# Designing a minibinder against L-ectoine synthase

The target is L-ectoine synthase: MEIRSIKDITETEREVKGVGFTSFRVLLERDAMGFGLHKTVIPKGGPYRWHYENHLEACYCIKGSGIITELETGREHLIEVDTTYILNDHDDHTFEALEDVVLISVFNPPVIGKEVHNENGSYEI

The starting minibinder is: MEIDELTDEERRELAALLERAAGSPNGLVAVARWAYAHGLSKESIPEALEMFEVAVAEYRRRNGQ

Structure prediction before any mutation:
Amino acid sequence: MEIRSIKDITETEREVKGVGFTSFRVLLERDAMGFGLHKTVIPKGGPYRWHYENHLEACYCIKGSGIITELETGREHLIEVDTTYILNDHDDHTFEALEDVVLISVFNPPVIGKEVHNENGSYEI
Amino acid sequence: MEIDELTDEERRELAALLERAAGSPNGLVAVARWAYAHGLSKESIPEALEMFEVAVAEYRRRNGQ
């Protein structure tokens, strides 16, 4: 059994800043849980295009509201507290935070840690 | 800002938006964008979104759904 808080990982390699977000990576591939678990903090802003081509994602909103846009169709979805968006087909999308947003993000497979994020930050539209 | 603090012009804008949005696939988002752009409070934003749901119900009734 392990306990890991955001305070334990702040200013470590598990805290990653991208364009428009900060990701706190509670579970990575090396934690051997079979999935990644992140707290994602998105200050008001965007839209941003974030693409994790090698992972499926589910993101649960715990604070604020934002808009996810499906780029293939132009369909827009309001994401508020207790709403989950599910990228089960490596979906090309943008996210805009209408206010400060916090997500709990799940990745399948888990994120490795260093290499992928430094290269594959966010797109701005 | 609260919904009851909207000017008459803003009320007309919101009413027109709700009517257009009720039949639109992106209608909910359009209302949400309007509410945030006008600085509606955390109490008033849900009220605007509820007004949208009422508008959708009325739209569906008028169109036989």

All the structures and outcomes here are computed predictions, and none has been checked in the lab.

## Helix 2 and the loop before it

What does S24->D + V29->T do to the starting binder? Its loop residue S24 has no lasting contact with the target, while V29, on helix 2, rests against target I67, E76, H77 and L78. The pair comes out far ahead in the prediction and becomes the baseline, the design that later trials build on and are compared with.

D24 stays clear of the target. T29 keeps valine's contacts and adds a hydrogen bond to target E76. Threonine is shaped like valine but carries a hydroxyl, which plausibly suits this partly polar spot, though the trial cannot separate the two swaps.

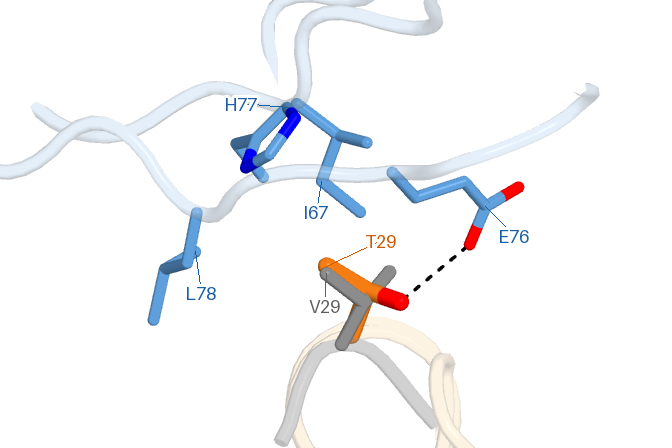
V29->T beside target I67, E76, H77 and L78, with the old side chain gray, the new one orange and target residues blue. The close-ups each come from a single predicted structure, whose polar contacts are dashed; the text follows the consensus of the predictions, so the two can differ.

How does the binder respond to D4->R + E5->D + Y36->F? The first two sit in a loop, off the interface. Y36, on helix 2, lies against target S65, L98 and E99 and hydrogen-bonds to S65 and E99. Predicted binding is about level, so the baseline stands. F36 loses the hydrogen bonds but keeps the same neighbors, suggesting that the ring matters more than its hydroxyl.

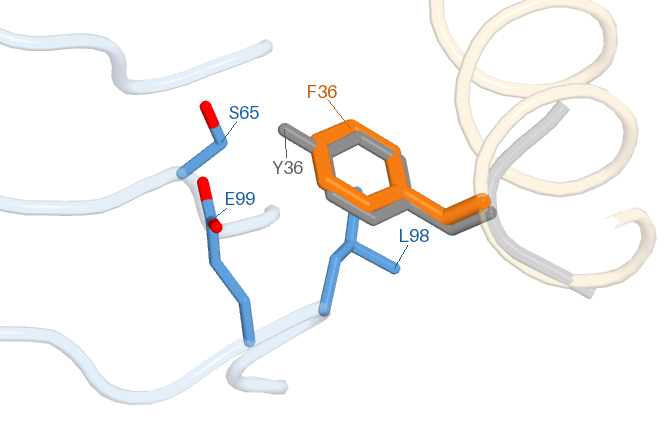
Y36->F with target S65, L98 and E99.

What about P25->D + N26->T + R33->Y? In the binder's loop, P25 makes a backbone hydrogen bond to target R75. N26 leans on E76 and hydrogen-bonds to R75 and the backbone of G74 and E76. On helix 2, R33 touches target I67 and forms salt bridges with E76 and E96.

This set falls far behind in the prediction, with no reliable placement on the target. Tyrosine cannot replace arginine's charge, and the loop swaps may disturb the hydrogen bonds, so there are several possible causes.

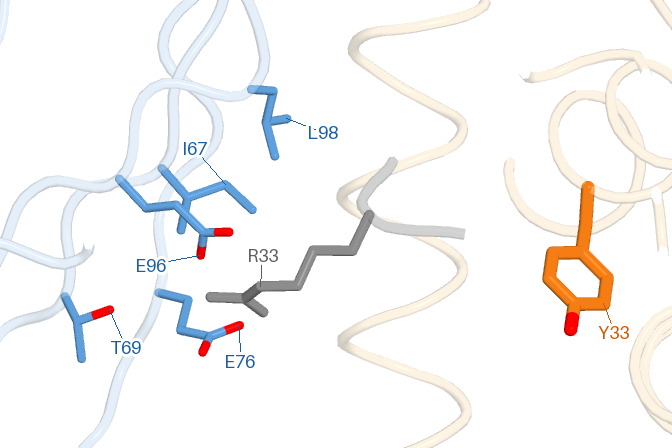
R33->Y overlaid on the baseline's pose, with target I67, T69, E76, E96 and L98.

## The face of helix 2

What happens with A15->D + Y36->F? Binder A15 is on helix 1, off the interface, and Y36 has its ring and hydroxyl at the target's S65, L98 and E99 patch. The prediction hardly moves, and neither swap is kept. F36 again covers the patch, while D15 makes no steady contact.

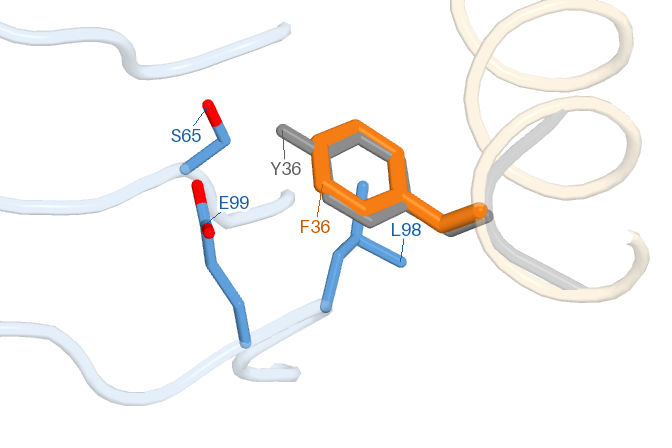
Y36->F among target S65, L98 and E99.

Where does A32->S + R33->Q + L49->K lead? Binder A32 sits against target L78, R33 pairs with E76 and E96, and L49, on helix 3, grazes L78 and E80. The swaps are predicted to diminish binding sharply, and the model cannot settle on a complex. Glutamine removes a positive charge beside the target's glutamates, while serine and lysine bring polar groups toward a leucine. Either change could be costly.

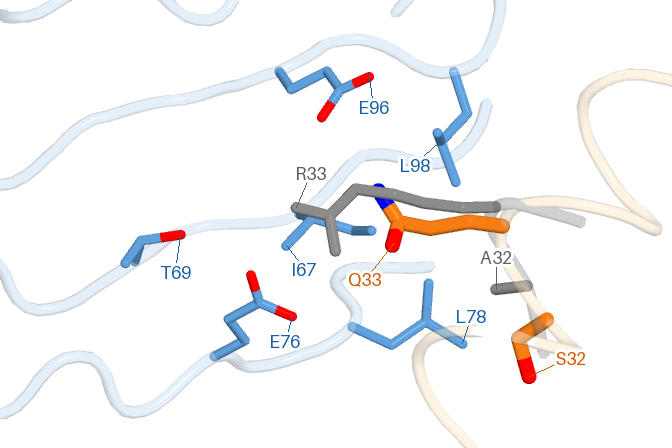
R33->Q and A32->S overlaid on the baseline's pose, with target I67, T69, E76, L78, E96 and L98.

How does Y36->F + P46->A + F52->H fare? Binder Y36 meets target S65, L98 and E99, whereas P46 and F52, on helix 3, have no regular target partner. The combination is predicted to boost binding, and all three swaps enter the baseline.

F36 occupies the same patch, and A46 and H52 stay off the target, so the contacts do not explain the gain. Since Y36->F made little difference in other company, helix 3 may be responsible, perhaps because alanine suits a helix better than proline. No trial isolates that effect.

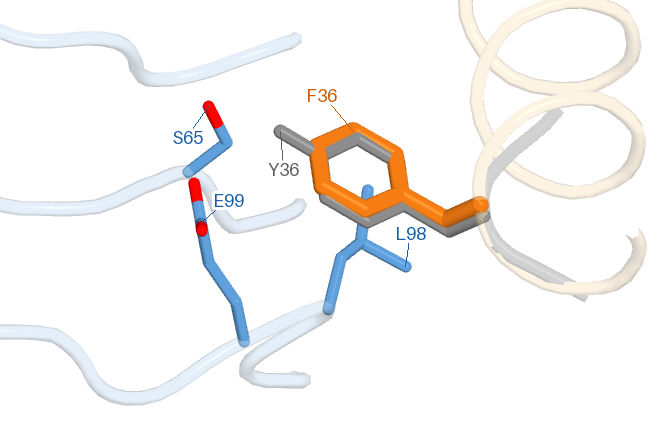
Y36->F next to target S65, L98 and E99.

What comes of A32->T + F36->E? Binder A32 touches target L78, and F36 covers S65, L98 and E99. The variant lands far behind in the prediction, without a dependable pose. Glutamate trades the ring for a negative charge near target E99, a likely repulsion, and the branched threonine may crowd L78.

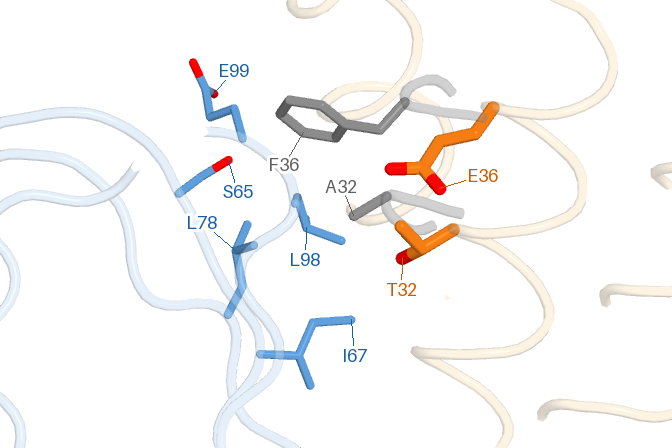
F36->E and A32->T with target S65, I67, L78, L98 and E99.

What is the effect of A15->D + L28->K + N63->H? Of these binder residues, only L28 on helix 2 touches the target, at L78. Predicted binding stays much the same, and the baseline is unchanged. K28 still lies against L78, and binder L49 now settles against it too. Lysine's long carbon stem can probably stand in for leucine here.

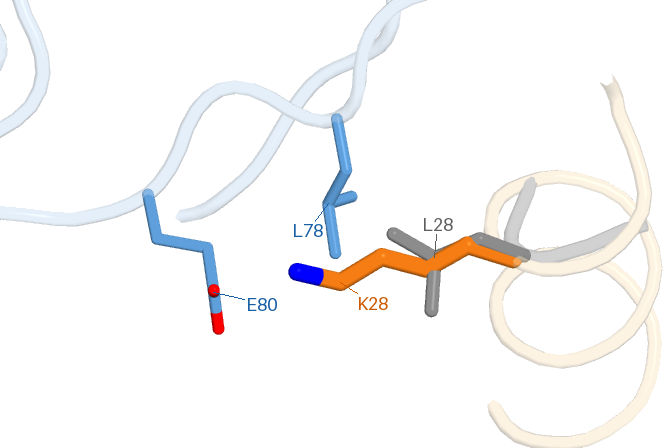
L28->K near target L78 and E80.

## Around the target's G74 to L78 strand

What does N26->A + T29->D + F36->Y change? Binder N26 hydrogen-bonds along target G74 to E76, T29 nestles against the same strand and bonds to E76, and F36 lies by L98. In the prediction the set trails far behind, and its position on the target is uncertain. Tyrosine has been tolerated at 36, so suspicion falls on alanine, which has no side chain groups for hydrogen bonding, and aspartate, which would put a negative charge beside E76.

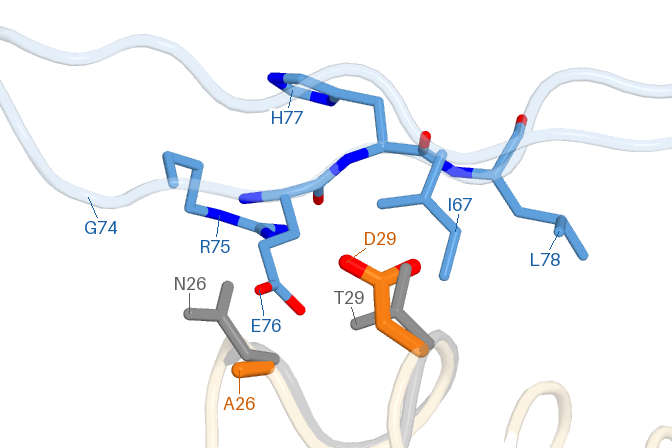
T29->D and N26->A overlaid on the baseline's pose, with target I67, G74, R75, E76, H77 and L78.

How do I3->L + L28->R + T29->A play out? Binder I3 is off the interface, L28 touches target L78, and T29 contacts I67, E76, H77 and L78. This variant comes out behind in the prediction.

R28 keeps L78 and gains a salt bridge to target E80, and binder L49 also meets L78. But A29 reaches only I67 and E76, with no hydrogen bond, and binder P25 loses its backbone bond to R75. The new salt bridge apparently cannot make up for a looser fit along the strand.

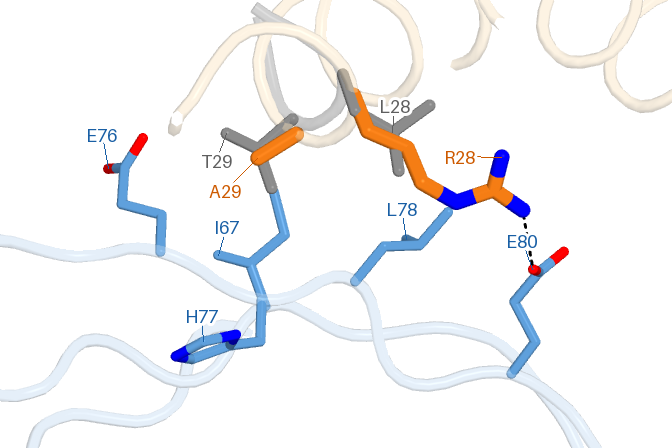
T29->A and L28->R with target I67, E76, H77, L78 and E80.

What follows from P25->E + T29->P? Binder P25 rests on target R75 and bonds to it through the backbone, while T29 fills the spot between I67 and the strand. The pair is predicted to diminish binding.

E25 exchanges proline's contacts for a salt bridge to R75, and binder N26 loses its own bond to that arginine. P29 gives up L78 and the hydrogen bond to E76, although binder L49 gains contact with L78. Again, an added charge pair seems a poor trade for the strand's hydrogen bonds.

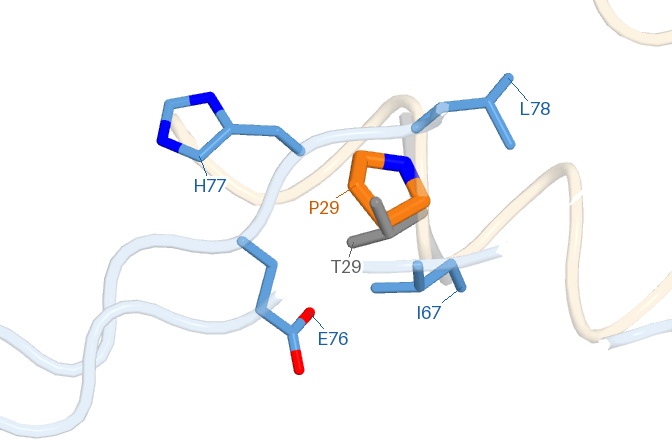
T29->P with target I67, E76, H77 and L78.

How does the design take P25->Y + T29->L + K42->N? Binder P25 sits on target R75, T29 lies against I67 and E76 to L78, and K42, on helix 3, just brushes E99. Predicted binding drops steeply, and no trustworthy arrangement emerges. Leucine may be too bulky for a site that holds valine or threonine, and replacing proline may loosen the loop.

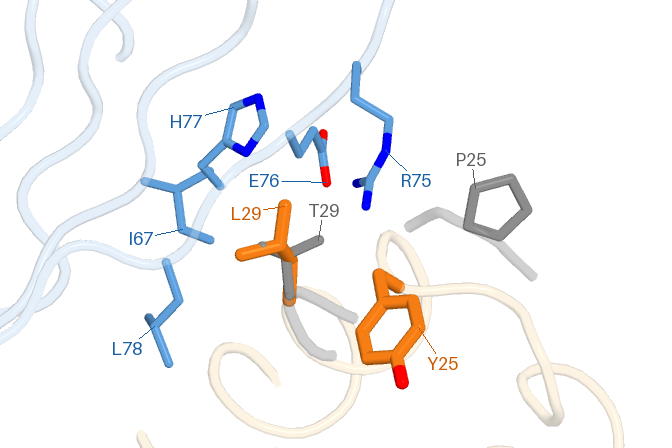
T29->L and P25->Y overlaid on the baseline's pose, with target I67, R75, E76, H77 and L78.

What results from N26->E + R33->H? Both binder residues engage target E76, N26 at its backbone and R33 through a salt bridge, with R33 also reaching I67 and E96. The prediction puts this pair far behind and cannot place it with confidence. Glutamate adds negative charge near E76, while histidine is shorter than arginine and mostly neutral, so both probably suit this acidic surface poorly.

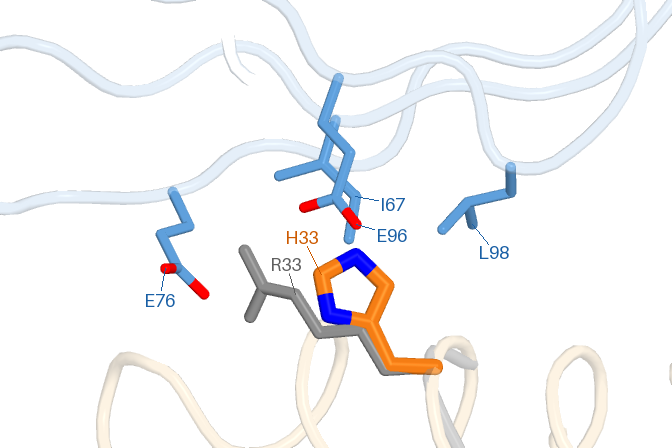
R33->H overlaid on the baseline's pose, with target I67, E76, E96 and L98.

## The two ends of the interface

What do A37->K + E43->S do? Binder A37, on helix 2, and E43, on helix 3, make no sustained target contact. The prediction is essentially a tie, and the baseline stays. Neither new side chain engages the target, which likely explains why the shift in charge matters so little.

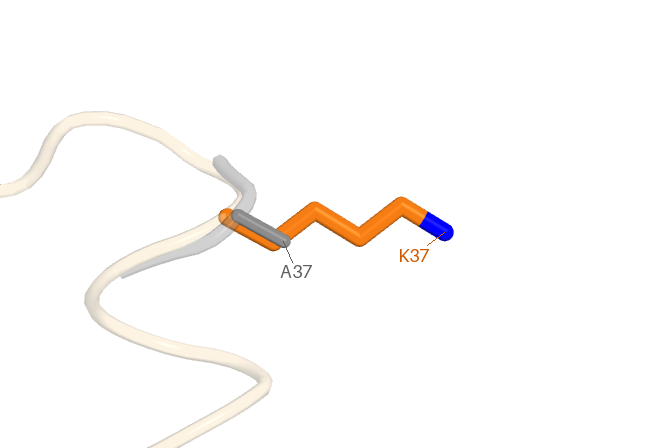
A37->K, with no target residue near enough to draw.

How does R33->K + F36->Y compare? Binder R33 touches target I67 and bridges E76 and E96, and F36 lies over S65, L98 and E99. The variant finishes behind in the prediction.

Y36 regains its hydrogen bonds to S65 and E99. K33 keeps I67 and E76 but loses E96. With the two rings performing similarly earlier, lysine is the likelier cause: its compact charged tip spans neighboring glutamates less readily than arginine's broad guanidinium group.

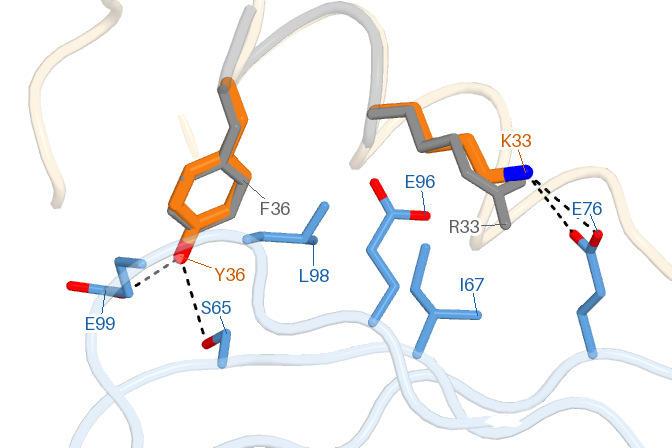
F36->Y and R33->K with target S65, I67, E76, E96, L98 and E99.

What happens under N26->Q + F36->I? Binder N26 bonds to target R75 and the backbone of G74 and E76, while F36 presents a flat ring to the L98 patch. A large loss of binding is predicted, and the pose becomes unreliable. Glutamine keeps the amide but may hold it too far out, and branched isoleucine may cover the patch less well than a ring.

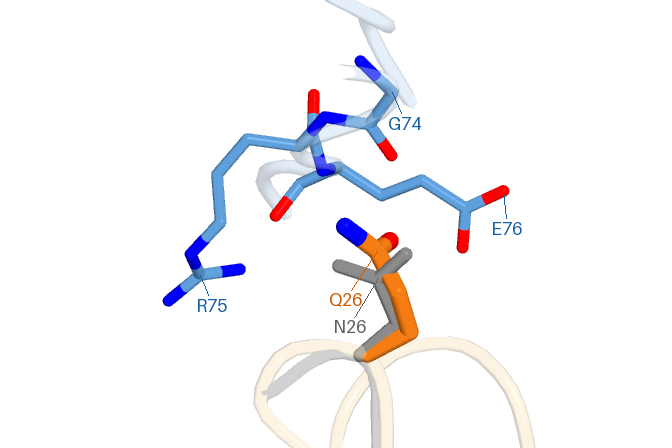
N26->Q overlaid on the baseline's pose, with target G74, R75 and E76.

Where do N26->S + T29->S leave the design? Binder N26 and T29 together line the target strand from G74 to L78, and T29 also touches I67. They leave it far behind in the prediction.

S26 keeps its contact and backbone bond with target E76 but loses G74 and R75. S29 touches I67 and bonds to the backbone of L78, giving up threonine's close fit against the strand. Binder P25 loses its bond to R75 as well. Polarity alone seems insufficient without the right size and shape.

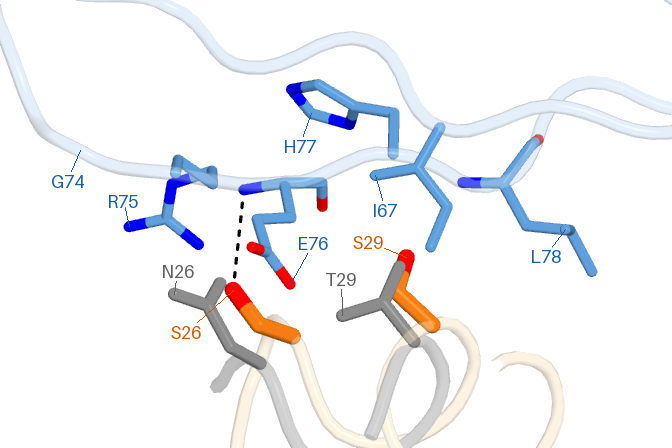
T29->S and N26->S with target I67, G74, R75, E76, H77 and L78.

What about F36->W + K42->L + L49->I? Binder F36 contacts target S65, L98 and E99, while K42 skims E99 and L49 skims L78 and E80. The set is predicted to diminish binding greatly.

W36 retains S65 and L98 but not E99. L42 still brushes E99, and I49 grazes only L78. These modest changes do not fully explain so large a drop, though tryptophan may be oversized and L42 removes a positive charge near E99.

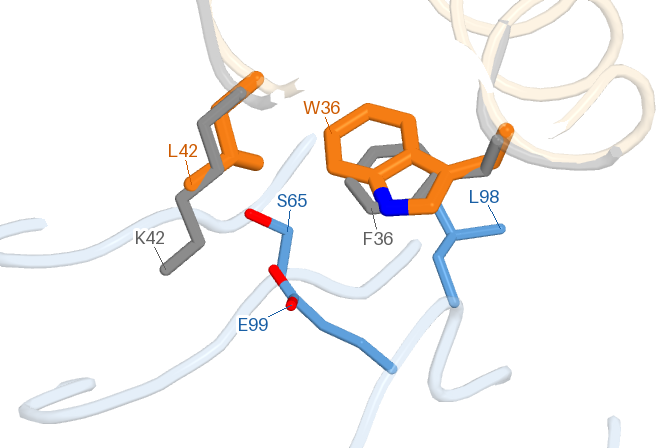
F36->W and K42->L with target S65, L98 and E99.

## The interface as a whole

The best design is the baseline carrying S24->D + V29->T + Y36->F + P46->A + F52->H, which comes out far ahead of the start in the prediction and has a confidently modelled interface.

Its sequence is: MEIDELTDEERRELAALLERAAGDPNGLTAVARWAFAHGLSKESIAEALEMHEVAVAEYRRRNGQ

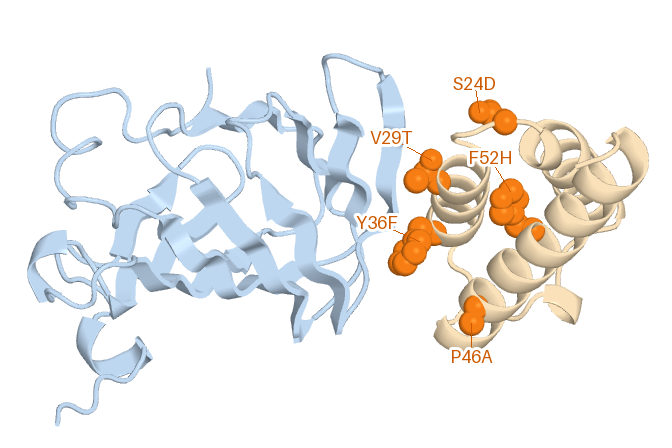
The whole final complex, with the target pale blue, the binder pale orange and the side chains that differ from the start as orange spheres.

The predictions favor a binder whose loop and helix 2 fit closely along the target's G74 to L78 strand. Because every trial combined swaps, the preferences at single positions are inferences. In the binder's loop, they favor proline at 25, against target R75, and asparagine at 26, whose short amide suits the strand's backbone. At 29 they favor threonine, with valine's shape and a hydroxyl for target E76.

Further along the binder's helix 2, the predictions favor a small nonpolar alanine at 32 against target L78, arginine at 33 to reach both E76 and E96, and phenylalanine or tyrosine at 36 over S65, L98 and E99. Position 28 appears more forgiving, accepting leucine or lysine beside L78.

They argue against acidic side chains at binder 26, 29 and 36, near the target's glutamates, and against making 26 or 29 larger or smaller. Extra salt bridges at the edge do not appear worthwhile when they come with the loss of hydrogen bonds along the strand.